A minibinder for a Thalassolituus helicase

The target is a helicase from Thalassolituus, or possibly one domain of it: MIKFRLLLWLMARMMKKAAKTNAEFRAQLEGQDFVFQIQTEDKQTVRHFVVKDGKVKSKGKAHADPAFTISFVSAHKGLKIMTAKDRNAFMRGIQEKDILLSGDLTKLMWFQGISKYLKP

The starting design is a 94-residue minibinder: NVKKTREIVEETKQGIPNAPEGMAILEVVLPQLYAELKANGNDPEIKEQIREAKQMYKDLQIELPYVQKEHKKYSKLLKKLIAEYIAKNGILPN

Predicted complex (target, then binder):
């Protein structure tokens, strides 16, 4: 679904802008050097994010070896969970098996910590 | 059918991009990206953002008639059901 693809693209742009304009967000990038990926289980929507040297780079394709991956059961579920005002929506998505996490899960705490810079 | 209609209207109401909103966003952002590219000497990362934005815009144009048709259809029904709920209960359902 193109709506989820647009959301992930906007998310990447917001991170790149925040890296230039928001000192609190830049502090969250300090010392980070990893790749994370967000996708649907069928991989019809996929985007990876390279966090390195205080910058965020991103492409709408799969990375060869992301450090961790967030997989949504569908693009609709991904949209709903990522835009939810309920801070528990992500954890509930994991419990209900709408989200599959793989890779280095210690980076999940980092991802949740930056979510506030990606929403108004 | 009420659940399905409510979900579509809630997605639009909660700011989830639909085709017209997605196209409008890209129409604002694309000139910004071209200005950034000019200021940064053909930066490959900015070129990739532009390429992705243009492809999404094209794909949204294909979706536009369908999305507008579905939104009109379900929005009218949901408004009717909300009005009936208020008439019976004296309060808003959501």
């Amino acid at each position: 679904m193109i709506k989820f693809r647009l959301l992930l693209w906007l998310m990447a742009r917001m991170m790149k802008k925040a890296a230039k304009t928001n000192a609190e967000f830049r502090a969250q990038l300090e010392g980070q050097d990893f790749v994370f990926q967000i996708q649907t289980e069928d991989k019809q929507t996929v985007r990876h994010f390279v966090v390195k040297d205080g910058k965020v780079k991103s492409k709408g394709k799969a990375h060869a070896d992301p450090a961790f991956t967030i997989s949504f059961v569908s693009a609709h579920k991904g949209l709903k969970i990522m835009t939810a005002k309920d801070r528990n929506a992500f954890m509930r998505g994991i419990q209900e098996k709408d989200i599959l996490l793989s890779g280095d899960l210690t980076k999940l705490m980092w991802f949740q910590g930056i979510s506030k810079y990606l929403k108004p | 059918n009420v659940k399905k209609t409510r979900e579509i209207v809630e997605e639009t109401k909660q700011g989830i991009p639909n085709a017209p909103e997605g196209m409008a966003i890209l129409e604002v952002v694309l000139p910004q990206l071209y200005a950034e590219l000019k200021a940064n000497g053909n930066d490959p990362e900015i070129k990739e953002q532009i390429r992705e934005a243009k492809q999404m815009y094209k794909d949204l144009q294909i979706e536009l008639p369908y999305v507008q048709k579905e939104h009109k259809k379900y929005s009218k029904l949901l408004k009717k059901l909300i009005a009936e709920y208020i008439a019976k209960n004296g309060i808003l359902p959501n």

All structures and effects on binding described here come from computation, not from experiment.

The site centers on a target helix that presents Ile2, Leu6, Trp9 and Leu10, bordered by the basic side chains of Arg5, Arg13, Lys16 and Arg47. The binder lays two helices across it. Each mutant is compared with its parent, the best design up to that point.

The first mutant, Gln32Trp, replaces a glutamine on the binder's first helix that hydrogen bonds to target Arg13. It is predicted to impair binding. No reliable docked arrangement emerges, so the reason is uncertain, but a bulky indole may be a poor substitute for a small polar partner of the arginine.

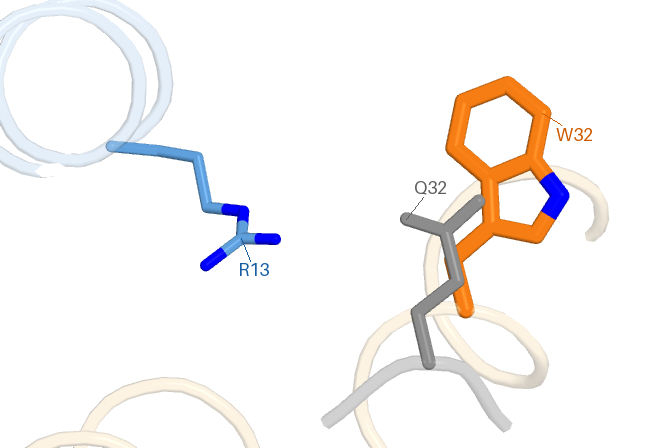
Gln32Trp beside target Arg13, with the old side chain in gray, the new one in orange and the target in blue. These views use one predicted model apiece and draw its polar contacts as dashes; a bond that most other predictions lack is treated as absent in the text.

Glu10Lys/Leu60Phe changes a first-helix glutamate with no persistent target contact and a second-helix leucine that rests on target Ile2. The pair is computed to be favorable and becomes the parent. Phe60 reaches both Ile2 and Leu6 of the target, while Lys10 stays unengaged. The ring's wider coverage of the hydrophobic patch is the likely explanation, although neither change is tested alone.

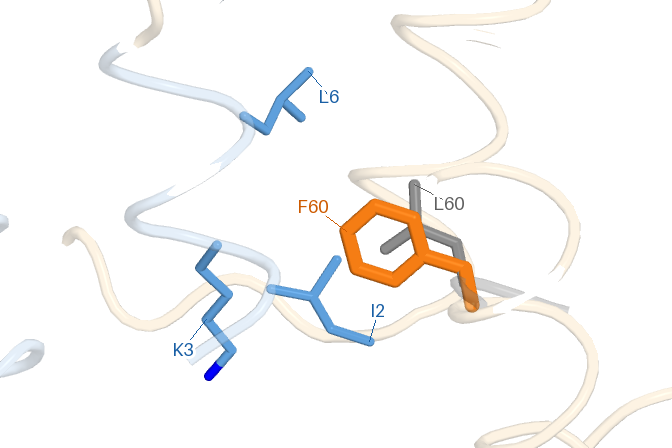
Leu60Phe with target Ile2, Lys3 and Leu6.

In Gly22Tyr/Ile25Asp, both on the first helix, the glycine only grazes target Leu6 and the isoleucine lies against target Leu10. This mutant is predicted to be harmful. Tyr22 meets target Lys3 and Leu6 and hydrogen bonds to the lysine, but Asp25 finds no partner. The binder shifts: its Leu26 leaves target Leu6, and its Val29 and Gln32 leave target Arg13, which now bonds to binder Gln49. Putting a charge beside a leucine could be the cost, as could crowding by the tyrosine.

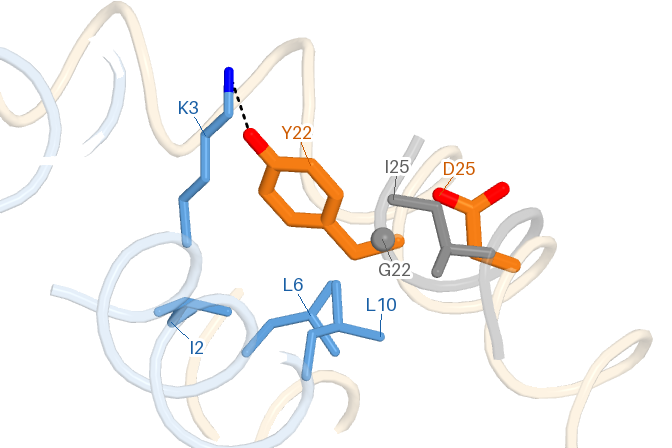
Gly22Tyr/Ile25Asp with target Ile2, Lys3, Leu6 and Leu10.

Gly90Glu/Ile91Glu falls in the binder's C-terminal loop, where Gly90 brushes target Met14 and Ile91 touches target Met14 and Lys119. It is computed to be neutral, and the parent stays. Neither glutamate holds a contact, which suggests that the loop was contributing little.

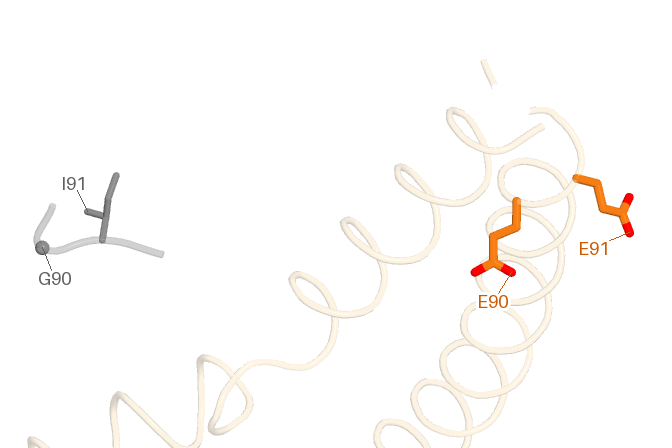
Gly90Glu/Ile91Glu, with no target residue close enough to draw.

Ala87Lys alters a residue late in the second helix that has no lasting contact with the target. The change is predicted to be harmless but is not kept. The lysine is just as uninvolved as the alanine.

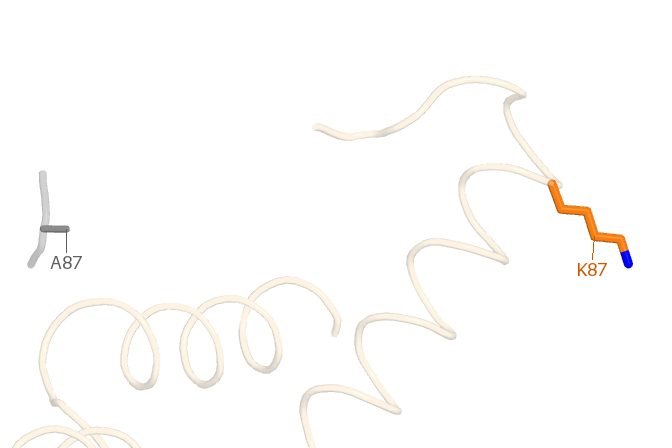
Ala87Lys, with no target residue nearby.

Met56Trp replaces a second-helix methionine nestled among target Arg5, Leu6 and Trp9. It is computed to be strongly unfavorable. The binder can no longer be placed with confidence. Probably a flexible, unbranched chain fits this space in a way that a rigid double ring cannot.

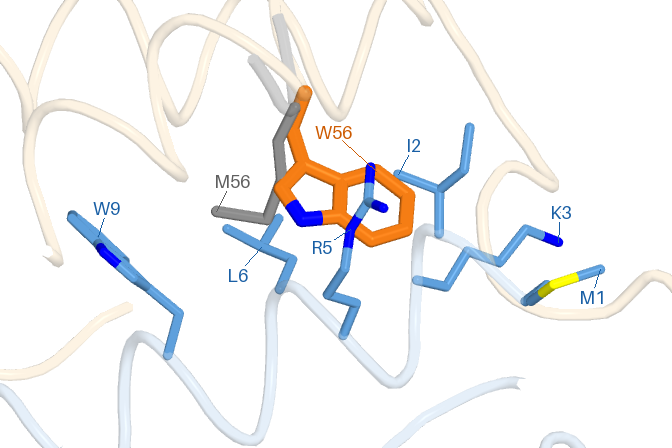
Met56Trp overlaid on the parent complex, with target residues including Arg5, Leu6 and Trp9.

Glu36Gln/Ile91Tyr takes the charge off a first-helix glutamate that forms a salt bridge with target Arg13, and changes the loop isoleucine near target Met14 and Lys119. The combination is predicted to impair binding. Gln36 scarcely reaches the arginine, which picks up binder Gln49 instead. Tyr91 makes no stable contact, and binder Ile25 loses target Leu10. Since position 91 has already tolerated glutamate, the missing salt bridge is the likelier cause.

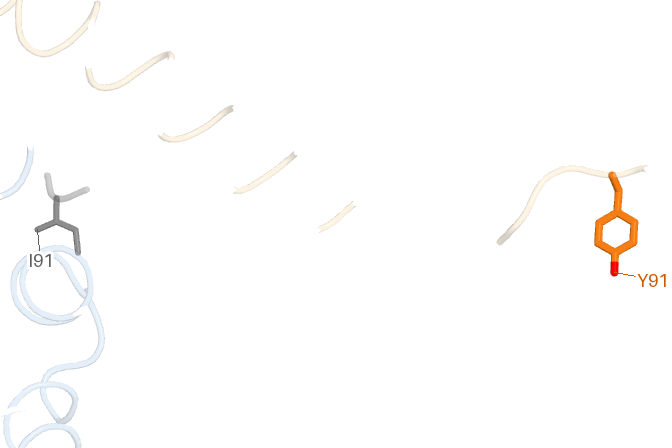
Ile91Tyr, with no target residue within drawing range.

Glu45Tyr/Phe60His changes two second-helix residues. Glu45 pairs with target Lys16, leans on Lys57 and hydrogen bonds to the Ser58 backbone, while Phe60 covers target Ile2 and Leu6. The result is computed to be unfavorable. Tyr45 keeps Lys57 and Ser58 but gives up Lys16, and His60 retains only Ile2. Other contacts rearrange, with binder Glu36 taking up target Lys16 and binder Ile25 and Gln32 losing their partners. Either the lost charge or the smaller, more polar ring could be responsible.

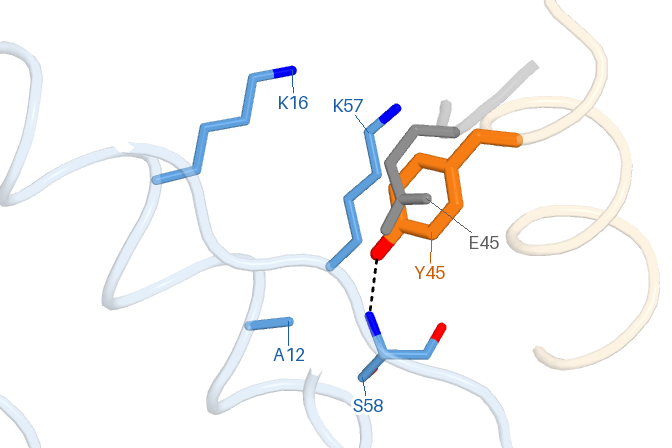
Glu45Tyr with target Ala12, Lys16, Lys57 and Ser58.

Glu36Gln/Met56Trp combines two earlier changes, at the salt bridge to target Arg13 and at the methionine among target Arg5, Leu6 and Trp9. It is predicted to impair binding severely. Again there is no dependable model of the complex. Met56Trp does this by itself, so it is probably sufficient here.

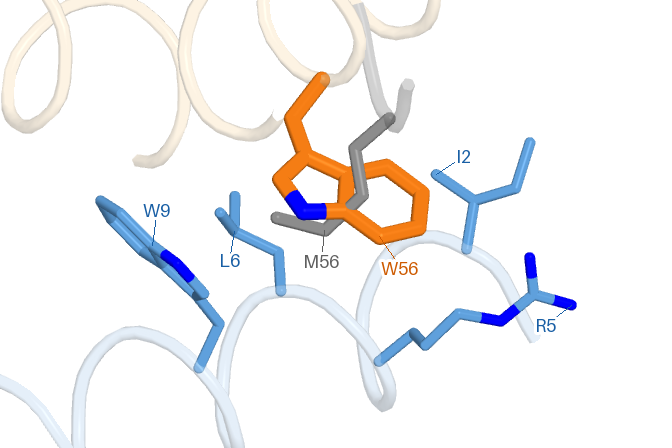
Met56Trp in the double mutant, with target Ile2, Arg5, Leu6 and Trp9.

His71Asn lies farther along the second helix, where the histidine has no regular partner on the target. It is computed to make little difference and is set aside. The asparagine also remains outside the interface.

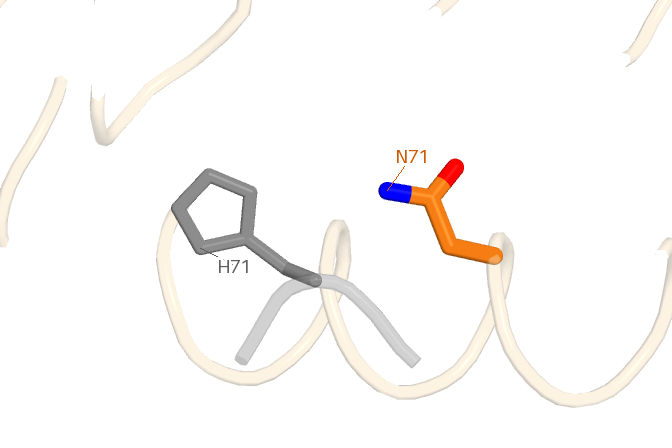
His71Asn, with no target residue in view.

Asn89His/Ile91Leu changes an unengaged asparagine at the end of the second helix and the isoleucine by target Met14 and Lys119. The pair is predicted to be harmless, with no gain to carry forward. Neither new residue settles on the target, another sign that the contacts of Ile91 are dispensable.

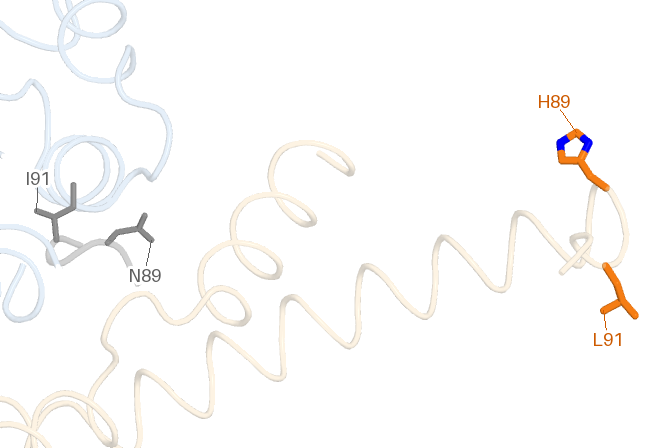
Asn89His/Ile91Leu, with no target residue near enough to show.

Glu63Pro replaces a second-helix glutamate that lies against target Ile2. It is predicted to be harmful. The proline loses that contact and the binder moves, separating its Asp59 from target Ile2, its Ile25 from Leu10 and its Glu45 from the Ser58 backbone. Proline lacks the amide hydrogen that a helix needs, so a distorted helix may explain such scattered losses.

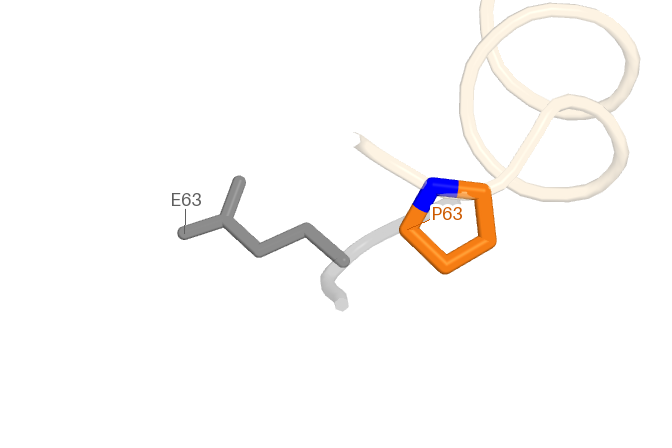
Glu63Pro, with the parent overlaid on the mutant's position and no target residue close by.

Gln32Glu returns to the glutamine that hydrogen bonds to target Arg13. This change is predicted to improve binding and joins the parent. The hydrogen bond becomes a salt bridge, giving the arginine a second acidic partner alongside binder Glu36. Glutamate keeps the shape of glutamine and adds a complementary charge, which plausibly explains why it suits a position where tryptophan does not.

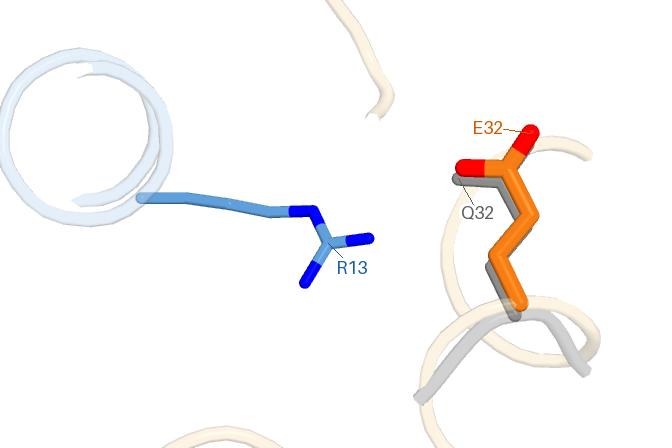
Gln32Glu beside target Arg13.

Gly90Asn/Asn94Gln changes two residues of the terminal loop, neither in steady contact with the target in this parent. It is computed to be neutral and is not retained. Both new residues remain free. The binder shifts and its Glu21 gains a salt bridge to target Lys3, without an evident net benefit.

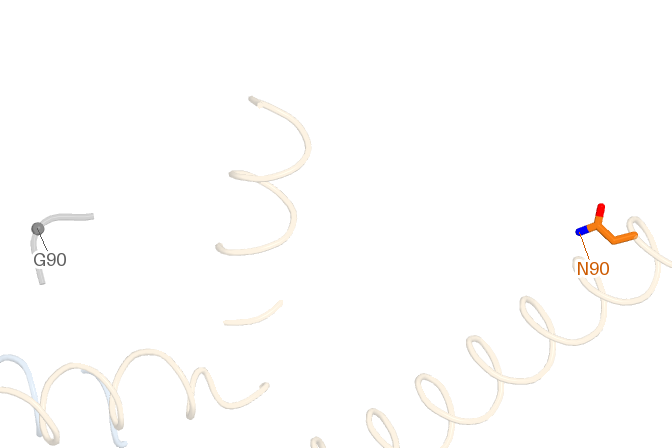
Gly90Asn, with no target residue in the vicinity.

Asp59Phe replaces a second-helix aspartate that touches target Ile2 and forms a salt bridge with target Arg5. The change is computed to be unfavorable. Phe59 still contacts Ile2, and binder Met56 now does too, but the salt bridge is gone. Extra hydrophobic surface apparently does not repay the loss of the arginine's partner.

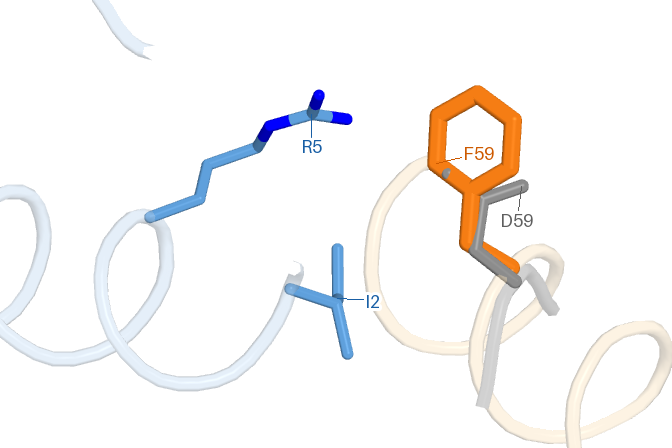
Asp59Phe with target Ile2 and Arg5.

In Val29Leu/Glu63Lys, the first-helix valine sits against target Trp9 and Arg13, and the glutamate against target Ile2. Together the changes are predicted to impair binding. Leu29 keeps Trp9 but loses Arg13, while Lys63 still touches Ile2. Leucine may fit less well than the compact valine, or a positive charge may be unwelcome near this basic surface; the mutant cannot separate the two.

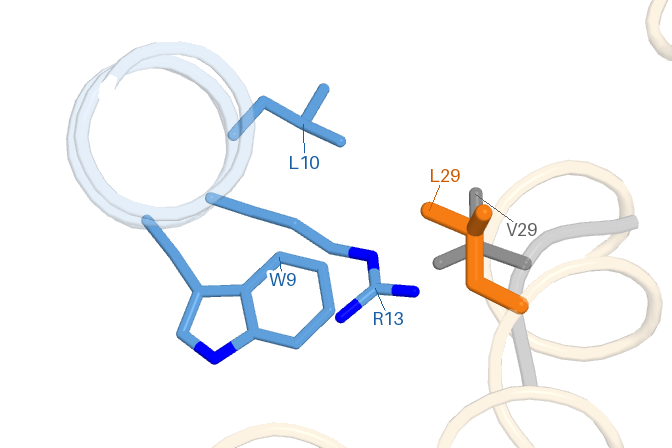
Val29Leu with target Trp9, Leu10 and Arg13.

Val2Ile adds one carbon at the start of the binder's first helix, where the valine makes no sustained target contact. It is predicted to be helpful and is kept. The new isoleucine does not engage the target either. A salt bridge appears between binder Glu21 and target Lys3, but it also appeared in a neutral mutant, so the contacts do not really explain the gain.

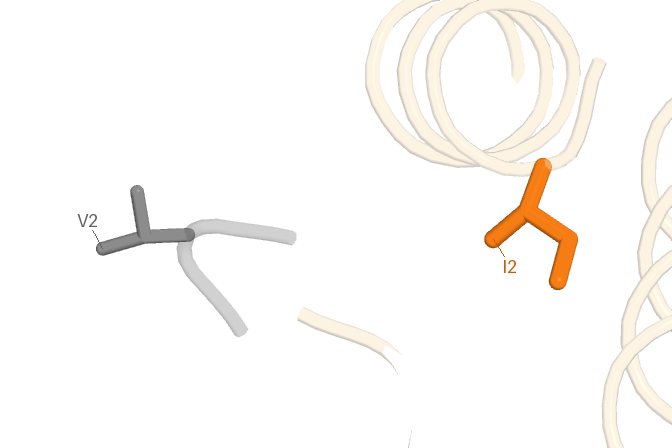
Val2Ile, with no target residue close enough to appear.

The best design carries Val2Ile/Glu10Lys/Gln32Glu/Leu60Phe. Its interface is confidently modelled, and it is predicted to be far better than the start: NIKKTREIVKETKQGIPNAPEGMAILEVVLPELYAELKANGNDPEIKEQIREAKQMYKDFQIELPYVQKEHKKYSKLLKKLIAEYIAKNGILPN

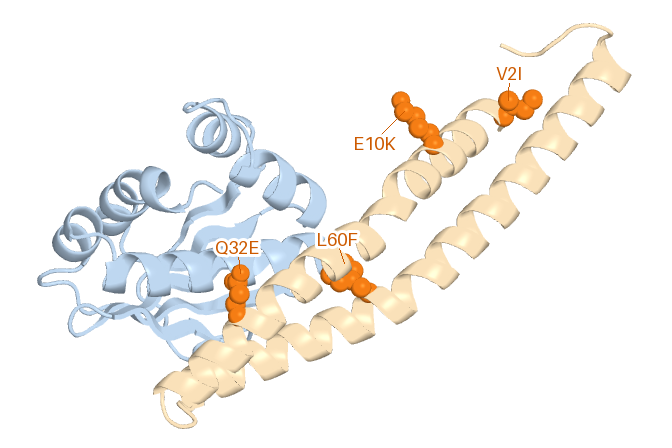
The final complex, with the target in pale blue, the binder in pale orange and Val2Ile/Glu10Lys/Gln32Glu/Leu60Phe as orange spheres.

For this target, the predictions favor a closely fitted hydrophobic center with an acidic rim. In the center, binder Ile25, Leu26, Val29, Leu33, Ala53, Met56 and Phe60 cover target Ile2, Leu6, Trp9 and Leu10. Position 56 does much better with flexible methionine than with tryptophan. Phenylalanine at 60, a nonpolar residue at 25 and compact valine at 29 also seem preferred, though that evidence comes from paired changes.

Around the rim, binder Glu32 and Glu36 pair with target Arg13, Glu45 with Lys16, Glu52 with Arg47, Asp59 with Arg5 and Glu21 with Lys3. Single changes support a carboxylate most directly at 32 and 59. The predictions argue against trading these acids for neutral or aromatic side chains, against tryptophan at 32 or 56, and against proline in the helix at 63. The changes tried at binder position 71 and from 87 onward have little computed effect, so that region appears to offer the most freedom.